Engineer: This site is mostly loops, crowded with arginines and acidic side chains, with a few hydrophobic ones among them. How does a nanobody satisfy such a mixture? It belongs to an archaeal cob(I)yrinic acid a,c-diamide adenosyltransferase.

The target: MTTVHVYTGNGGGKTTAALGVALRSAGWKRKTVFIQFMKGRPTGELKAAKQLAPFLEIKQFGGREFVNLRKPSSADKKRAGKALDYARKALAQKPDLLVLDEANLAAAIGLVGPAEVLALARAAPKKTRIILTGRNAPKEFVAAADFVSEIRDVKRPRAGTKPVKGIEY

The starting nanobody, numbered sequentially rather than by an antibody scheme: QVQLVESGGGLVQAGDSLRLSCAASGRTFSIDTMGWFRQAPGKERERVASIRVIDGDTDYADSVKGRFTISRDNAKRTLYLQMNTLKPEDTAVYYCAAKGEDSLQYWGQGTQVTVSS

Co-folded model of the target and the binder:
């Protein structure tokens, strides 16, 4: 199995940390496929990825609707399945880095099976490094990972603070 | 932790209007999307309306298009649902929801709306 990193915890910065690795990888002309579960909004990193092509591809597989975290819909599961299918196809191209953003939460709430994600990691080329991000990483991911980082929520602003373009999206 | 508190529910007659409010408190990531959901007895929770914070893009369930309007007051950090031309079919518990950039969802306790014939 290739080297697997898990970025988990309740604090902000998990996706940003993975984007930092992707940026470093792109700087060395290495290829990253960055797949986002449960996300579907315009962001600064989507724009930046176009400028870094072909070294960084970011693909979102979230819809507009809120995922019911206790009882995800069949539509939510179908979108998550498409994200996994895209990841399997991307591995055939032997990228240097595959990021499965929010895969931890997606697995924790049953959008995808933890075993399905780990099977994808076992099938990956040895050169392909894998990063799994999101809160509530399944125990199976933590046990299988070579590196686990936890970002803790120590302090946050008041709820409803408007997001800042370029910093928070 | 984030708390969402709904208000403005009640008993009204068909054809009436009602305005729901949702106040956010606590601490969280940046909010990506806010929305109103409802659950009638014996039915699954359904989306009524949503608004994306960064650009104000709105979306409505077909059953409420043209009658309901979602809006957000950035200064007060309050989400609203204006419900016009209410029907008995609109009877439900209405929930405020917010989705953060961390994909975490926050839900209110709900407010009852009852529309009598």
């Amino acid at each position: 199995m290739t080297t697997v990193h898990v970025y988990t915890g309740n604090g902000g910065g998990k996706t940003t940390a993975a984007l930092g690795v992707a940026l470093r990888s792109a700087g060395w002309k290495r290829k990253t496929v960055f797949i986002q579960f449960m996300k579907g909004r315009p962001t600064g990193e989507l724009k930046a990825a176009k400028q870094l092509a072909p070294f960084l591809e970011i693909k979102q597989f979230g819809g507009r609707e809120f995922v019911n975290l206790r009882k995800p819909s069949s539509a939510d599961k179908k979108r998550a399945g498409k994200a996994l299918d895209y990841a399997r196809k991307a591995l055939a191209q032997k990228p240097d880095l595959l990021v499965l953003d929010e895969a931890n939460l997606a697995a924790a709430i049953g959008l995808v099976g933890p075993a399905e994600v780990l099977a994808l990691a076992r099938a990956a080329p040895k050169k392909t490094r894998i990063i799994l991000t999101g809160r509530n990483a399944p125990k199976e991911f933590v046990a299988a990972a070579d590196f686990v980082s936890e970002i803790r929520d120590v302090k946050r602003p008041r709820a409803g603070t408007k997001p800042v373009k370029g910093i928070e999206y | 932790q984030v708390q969402l508190v709904e208000s403005g529910g009640g008993l009204v007659q068909a054809g009436d209007s009602l305005r729901l409010s949702c106040a956010a408190s606590g601490r969280t990531f940046s909010i990506d999307t806010m929305g109103w959901f409802r659950q009638a007895p014996g039915k699954e929770r359904e989306r009524v309306a949503s608004i994306r914070v960064i650009d104000g893009d709105t979306d409505y369930a077909d059953s409420v298009k043209g009658r309901f309007t979602i809006s957000r007051d950035n200064a007060k950090r309050t989400l609203y649902l204006q419900m016009n031309t209410l029907k008995p079919e609109d009877t439900a518990v209405y929930y405020c929801a917010a989705k953060g950039e961390d994909s975490l969802q926050y839900w209110g306790q709900g407010t009852q709306v009852t529309v009598s014939s």

Analyst: Every structure and outcome here is computed, with each effect drawn from comparing predicted interfaces and nothing measured. The starting design is the baseline until a variant improves on it.

Engineer: Would replacing the binder's Phe29 with Tyr and Leu104 with Val compromise its hold?

Analyst: Unlikely; the predicted hold stays about the same, so the baseline stands. In CDR1, Phe29 lies against the target's Gly11, Gly12 and Arg156. In a shifted pose, Tyr29 meets Pro157 and Pro163 instead and hydrogen-bonds to Glu168. Val104 in CDR3 keeps leucine's contact with the target's Arg135. Two salt bridges to the target's Arg41 disappear, so gains and losses may cancel.

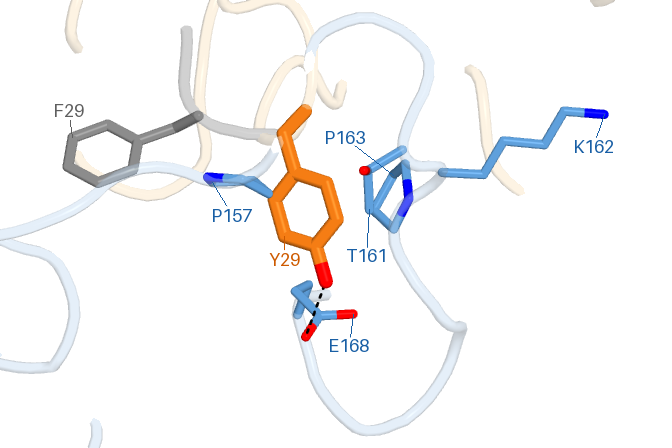
Phe29 to Tyr near the target's Pro157, Pro163 and Glu168, with the old binder laid onto the new pose, the old side chain gray, the new orange and target residues blue. Throughout, dashed lines are the polar contacts of just the one model drawn; only those that persist from model to model count as bonds in the text.

Engineer: Does Leu104 to Ile weaken or strengthen the grip?

Analyst: It weakens the predicted grip. Leucine rests against the target's Arg135, while the isoleucine variant has no reliable pose. Branching near the backbone is a poor explanation, since valine shares it and is tolerated alongside Tyr29.

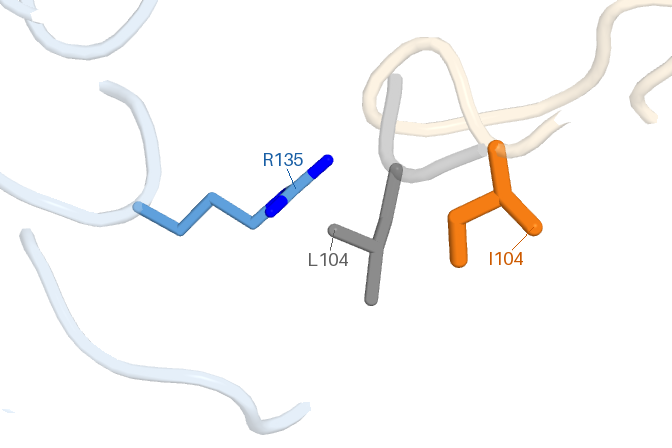
Leu104 to Ile beside the target's Arg135.

Engineer: Does Gln105 to Tyr lose or gain affinity?

Analyst: It loses predicted affinity. This CDR3 glutamine touches the target's Phe66, Val67 and Leu69 and hydrogen-bonds to the Val67 backbone. With tyrosine, the binder cannot be placed confidently. A rigid ring may be unable to reproduce the slender amide's bond.

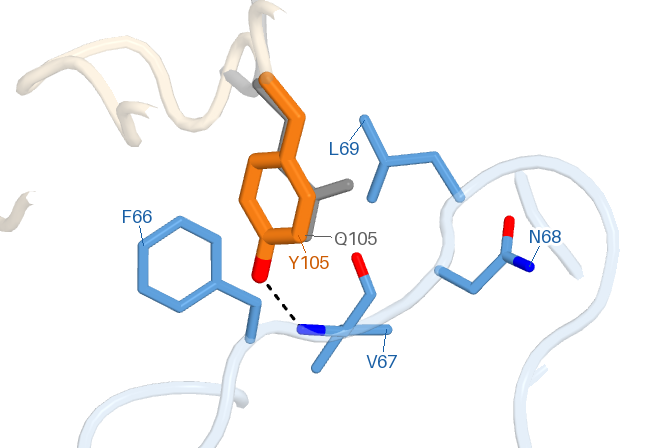
Gln105 to Tyr near the target's Phe66, Val67 and Leu69.

Engineer: Does Thr33 to Leu cost us any binding?

Analyst: No, it gains predicted binding and becomes the baseline. Threonine in CDR1 contacts the target's Phe66; leucine reaches Arg64 as well. The longer nonpolar side chain probably covers more of that loop. The binder's Phe29 also picks up the target's Thr161 and Lys162.

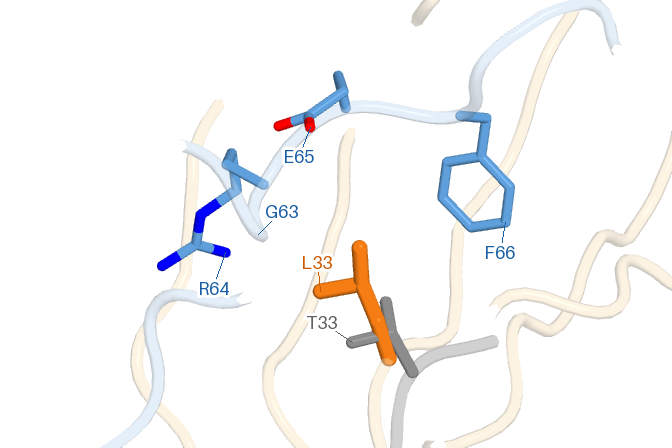
Thr33 to Leu near the target's Arg64 and Phe66.

Engineer: Does Phe29 to Tyr, paired with Ile54 to Asp, weaken or strengthen the association?

Analyst: It greatly weakens the predicted association. In this baseline, Phe29 lies along target residues including Pro157, Pro163 and Glu168, while Ile54 in CDR2 meets Arg41, Pro42 and Tyr169. No dependable pose emerges for the variant. Putting a carboxylate against proline and tyrosine rings could be costly, but neither replacement is isolated.

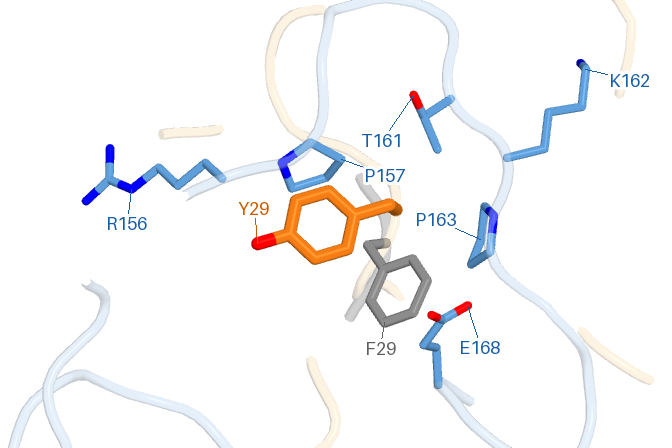
Phe29 to Tyr near the target's Pro157, Pro163 and Glu168.

Engineer: With Arg52 to His and Ser103 to His, does the nanobody bind less or more avidly?

Analyst: More avidly, by prediction, and both carry forward. Arg52 in CDR2 touches the target's Arg41 and Pro42, with its positive charge close to Arg64. In a shifted pose, His52 rests on Arg64 and hydrogen-bonds to its backbone. In CDR3, Ser103 only grazes the target, whereas His103 settles against its Met38, Glu102 and Leu105. Less repulsion and fuller packing are both plausible, and their shares cannot be separated.

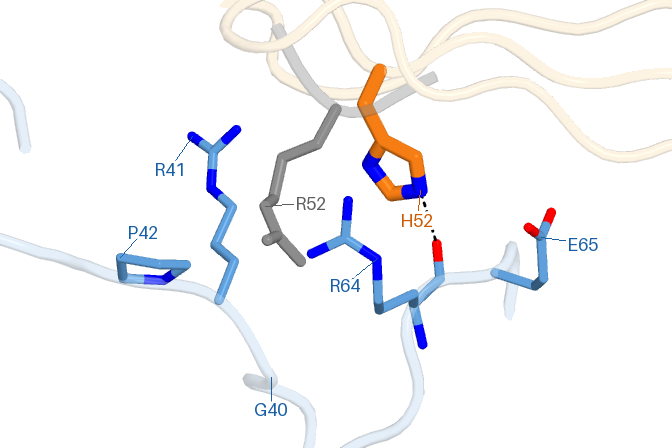
Arg52 to His near the target's Arg41, Pro42 and Arg64.

Engineer: Would Leu33 to Phe with Lys99 to Thr compromise the hold?

Analyst: Yes, the predicted hold suffers badly. Leu33 now contacts the target's Glu65 and Phe66, and Lys99 in CDR3 also leans on Phe66. The variant has no trustworthy pose. A ring might crowd the loop, or threonine might lack the reach of lysine's hydrocarbon stem.

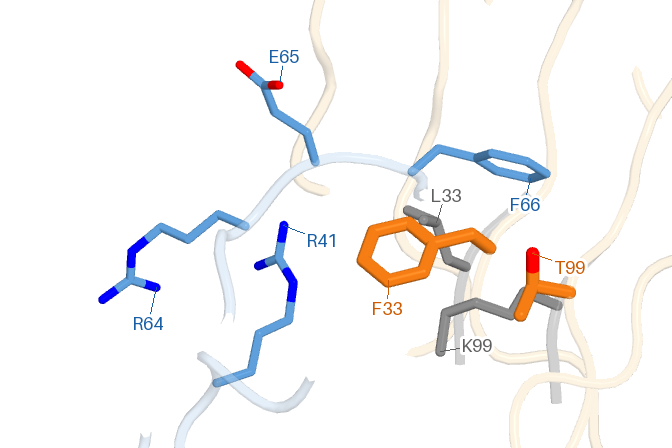
Leu33 to Phe and Lys99 to Thr near the target's Glu65 and Phe66.

Engineer: Does the binder's Asp102 to Asn weaken or strengthen the grip?

Analyst: It sharply weakens the modelled grip. This CDR3 aspartate forms a salt bridge with the target's Arg135. Asparagine keeps a backbone hydrogen bond there and adds bonds to the target's Lys14 and Asn10 backbone, but the bridge is gone. The pose shifts, and His52 leaves the target's Arg64. With size nearly unchanged, the missing charge is the likely cause.

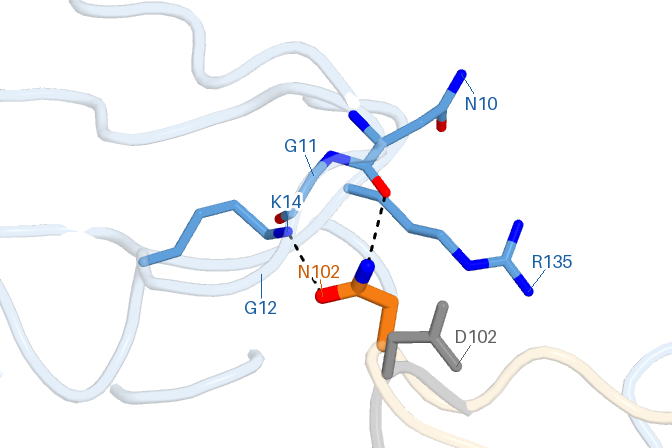
Asp102 to Asn near the target's Asn10, Lys14 and Arg135.

Engineer: Does Ile54 to Arg with Tyr106 to Phe lose or gain affinity?

Analyst: It gains predicted affinity, and both join the baseline. Ile54 touches the target's Tyr169. Arg54 keeps that contact, lies against Arg41 and hydrogen-bonds to the Pro42 backbone, while its own backbone bonds to Lys162. These additions may outweigh the like charge of Arg41. In CDR3, Tyr106 just brushes the target's Arg156, and Phe106 makes no consistent contact. The visible gains centre on position 54, though the pairing leaves the credit open.

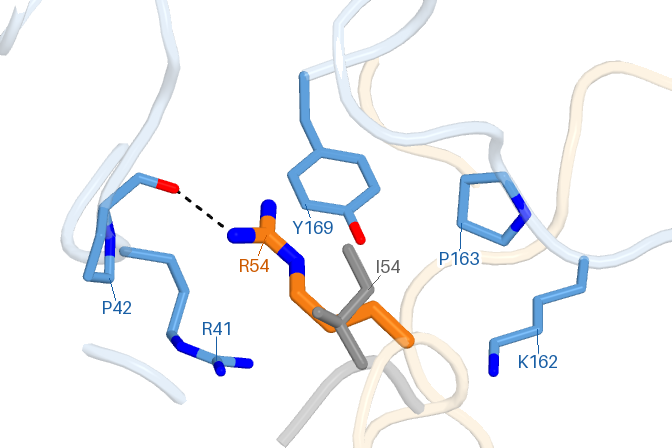
Ile54 to Arg near the target's Arg41, Pro42, Lys162 and Tyr169.

Engineer: Does Glu101 to Leu cost us anything?

Analyst: No, predicted binding improves, making this the baseline. The CDR3 glutamate makes only glancing contacts by now, including with the target's acidic Glu102 and Glu168. Leucine packs against Pro163 and Glu168, probably trading a poorly placed charge for useful nonpolar surface. The binder's Ile31 also gains a backbone hydrogen bond with the target's Thr161.

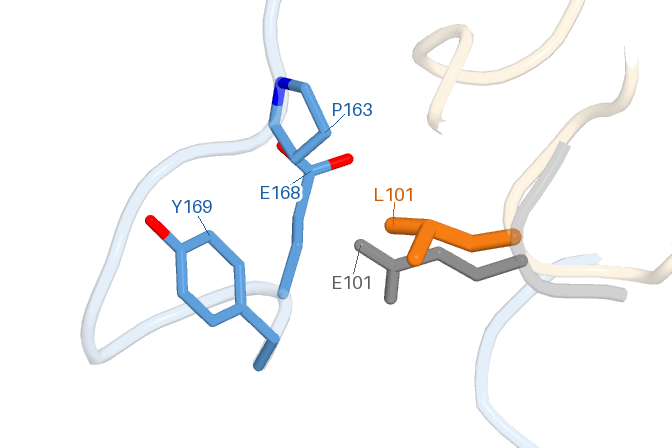
Glu101 to Leu near the target's Pro163 and Glu168.

Engineer: Does Ser30 to Leu with Met34 to Glu weaken or strengthen the association?

Analyst: The predicted association is far weaker. In CDR1, Ser30 touches the target's Pro163 and hydrogen-bonds to Glu168, while Met34 scarcely reaches Phe66. The variant's placement is uncertain. Leucine cannot make the hydroxyl's bond, and position 34 usually points into a nanobody's core, where charge is unwelcome. Either could be responsible.

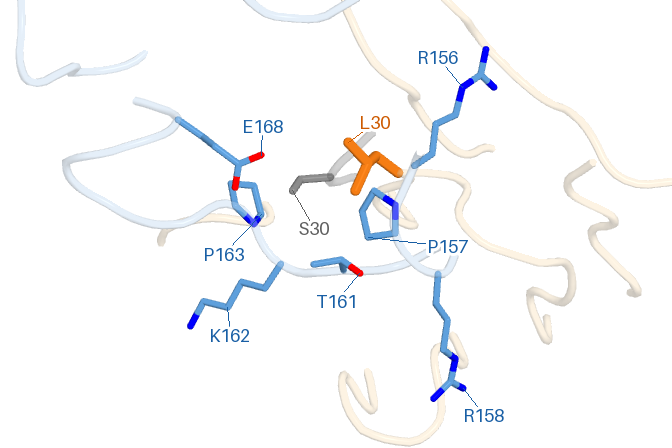
Ser30 to Leu near the target's Pro163 and Glu168, with the variant laid onto the earlier design's pose.

Engineer: Does the Asp55 to Val variant bind less or more avidly?

Analyst: Much less avidly, in the prediction. Asp55 in CDR2 forms a salt bridge with the target's Arg41, which valine hardly touches. The binder's Asp57 takes up a bridge to that arginine, apparently without making up the loss, and Phe29 loses the target's Asn10 and Gly12.

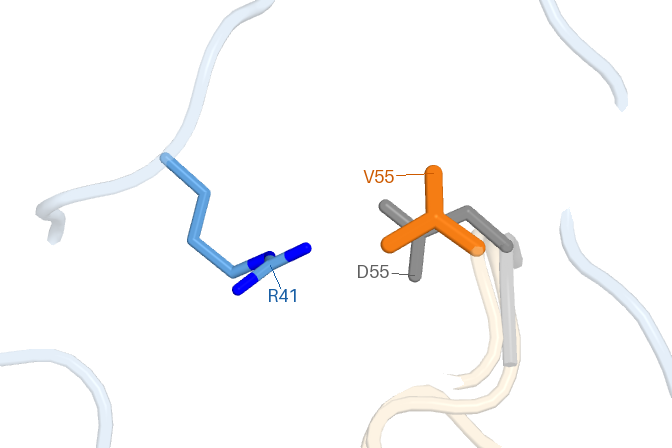
Asp55 to Val beside the target's Arg41.

Engineer: Would Leu104 to Phe compromise the hold?

Analyst: Yes, the predicted hold loosens. The ring keeps leucine's contact with the target's Arg135 and adds Asn10. However, the binder's Asp102 swaps its salt bridge from Arg135 to the target's Lys14 and sits near the target's Glu102, a like charge. The added bulk may disturb that neighbouring ion pair.

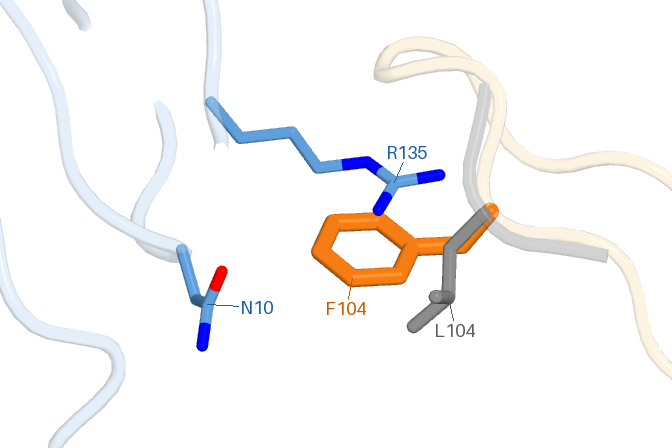
Leu104 to Phe near the target's Asn10 and Arg135.

Engineer: Does His52 to Phe weaken or strengthen the grip?

Analyst: It weakens the computed grip. Both rings lie against the target's Arg41 and Arg64, but only histidine hydrogen-bonds to Arg41 and the Arg64 backbone. The binder's Ser50 also loses its bond to the target's Glu65. Ring packing alone seems insufficient here.

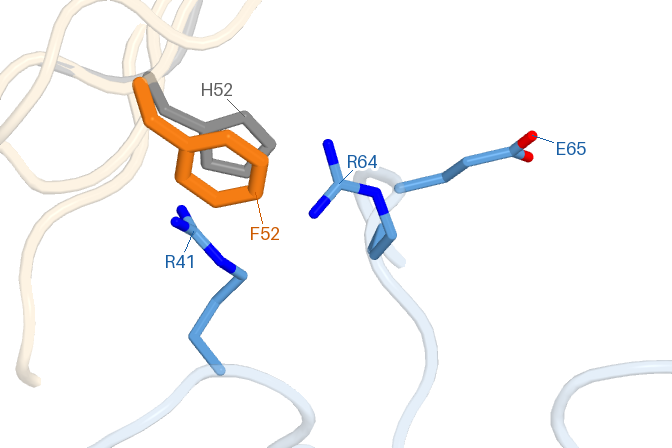
His52 to Phe near the target's Arg41, Arg64 and Glu65.

Engineer: Does Asp55 to Gly lose or gain affinity?

Analyst: It loses predicted affinity, though less than with valine. Glycine has no lasting target contact, so the bridge to the target's Arg41 goes, as does Arg54's packing there. Both replacements point to the value of the carboxylate; glycine may simply suit the loop's shape better than valine.

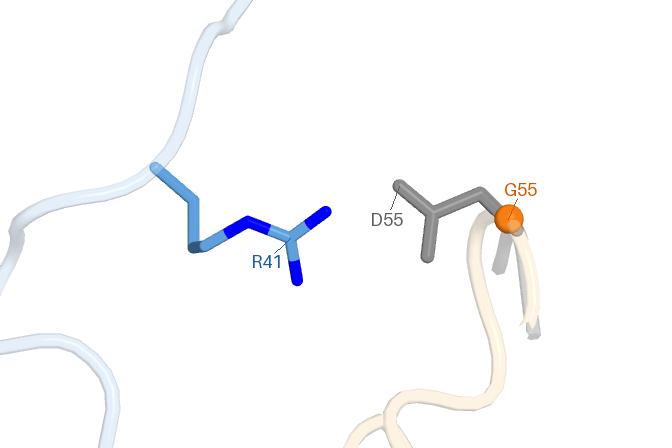
Asp55 to Gly beside the target's Arg41.

Engineer: Does Gly35 to Met cost us any binding?

Analyst: Yes, a great deal of predicted binding is lost. Gly35, at the end of CDR1, only skims the target's Phe66, and with methionine no convincing pose is found. The absence of a side chain may be what leaves room for that ring.

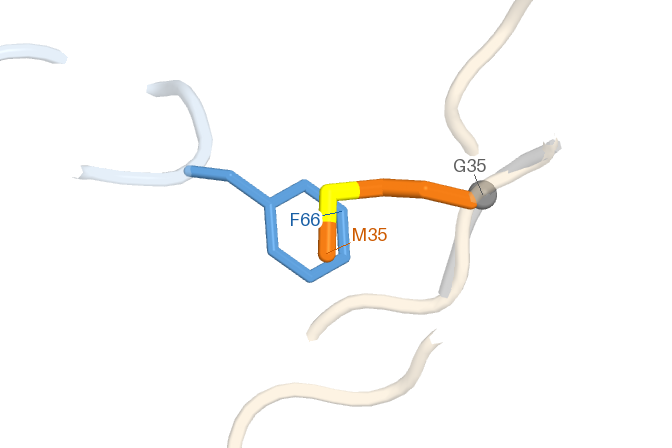
Gly35 to Met beside the target's Phe66, with the variant laid onto the earlier design's pose.

Engineer: Which design comes out best overall?

Analyst: The one carrying Thr33 to Leu, Arg52 to His, Ile54 to Arg, Glu101 to Leu, Ser103 to His and Tyr106 to Phe. Its predicted binding is far better than the starting design's, with a confidently modelled interface.

Its sequence: QVQLVESGGGLVQAGDSLRLSCAASGRTFSIDLMGWFRQAPGKERERVASIHVRDGDTDYADSVKGRFTISRDNAKRTLYLQMNTLKPEDTAVYYCAAKGLDHLQFWGQGTQVTVSS

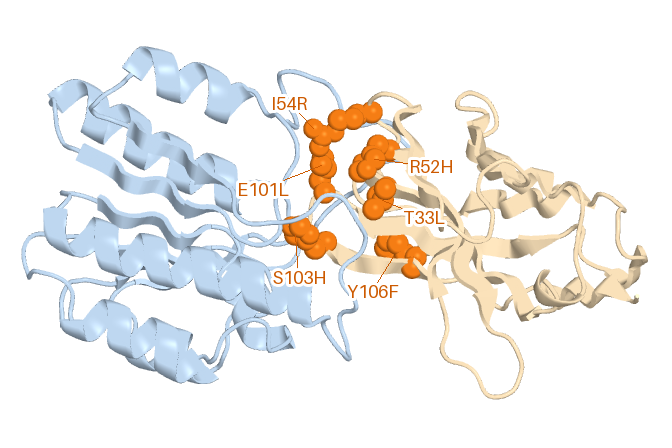
The whole final complex, with the target pale blue, the binder pale orange and side chains that differ from the start as orange spheres.

Engineer: So what does this target want from a binder?

Analyst: The predictions favor acids at binder positions 55 and 102, paired with the target's Arg41 and Arg135, and a hydrogen-bonding ring at 52 beside Arg41 and Arg64. They favor surrounding the target's Phe66 with the binder's Leu33, Phe37, Ala97 and Lys99, while keeping Gly35 small. Leucine suits position 101, against the target's Pro163, and 104, against Arg135.

The binder's Ser30 and Gln105 supply hydrogen bonds to the target's Glu168 and Val67 backbone, and CDR1 makes backbone bonds along the target's Pro157 to Thr161 stretch. Arg54 and His103 fit well, although each arrives with a second replacement.

The predictions argue against neutralizing Asp55 or Asp102, removing the polarity of His52, or placing methionine at 35, isoleucine or phenylalanine at 104, or tyrosine at 105. Extra contacts appear to be a poor trade when they displace a well-placed salt bridge.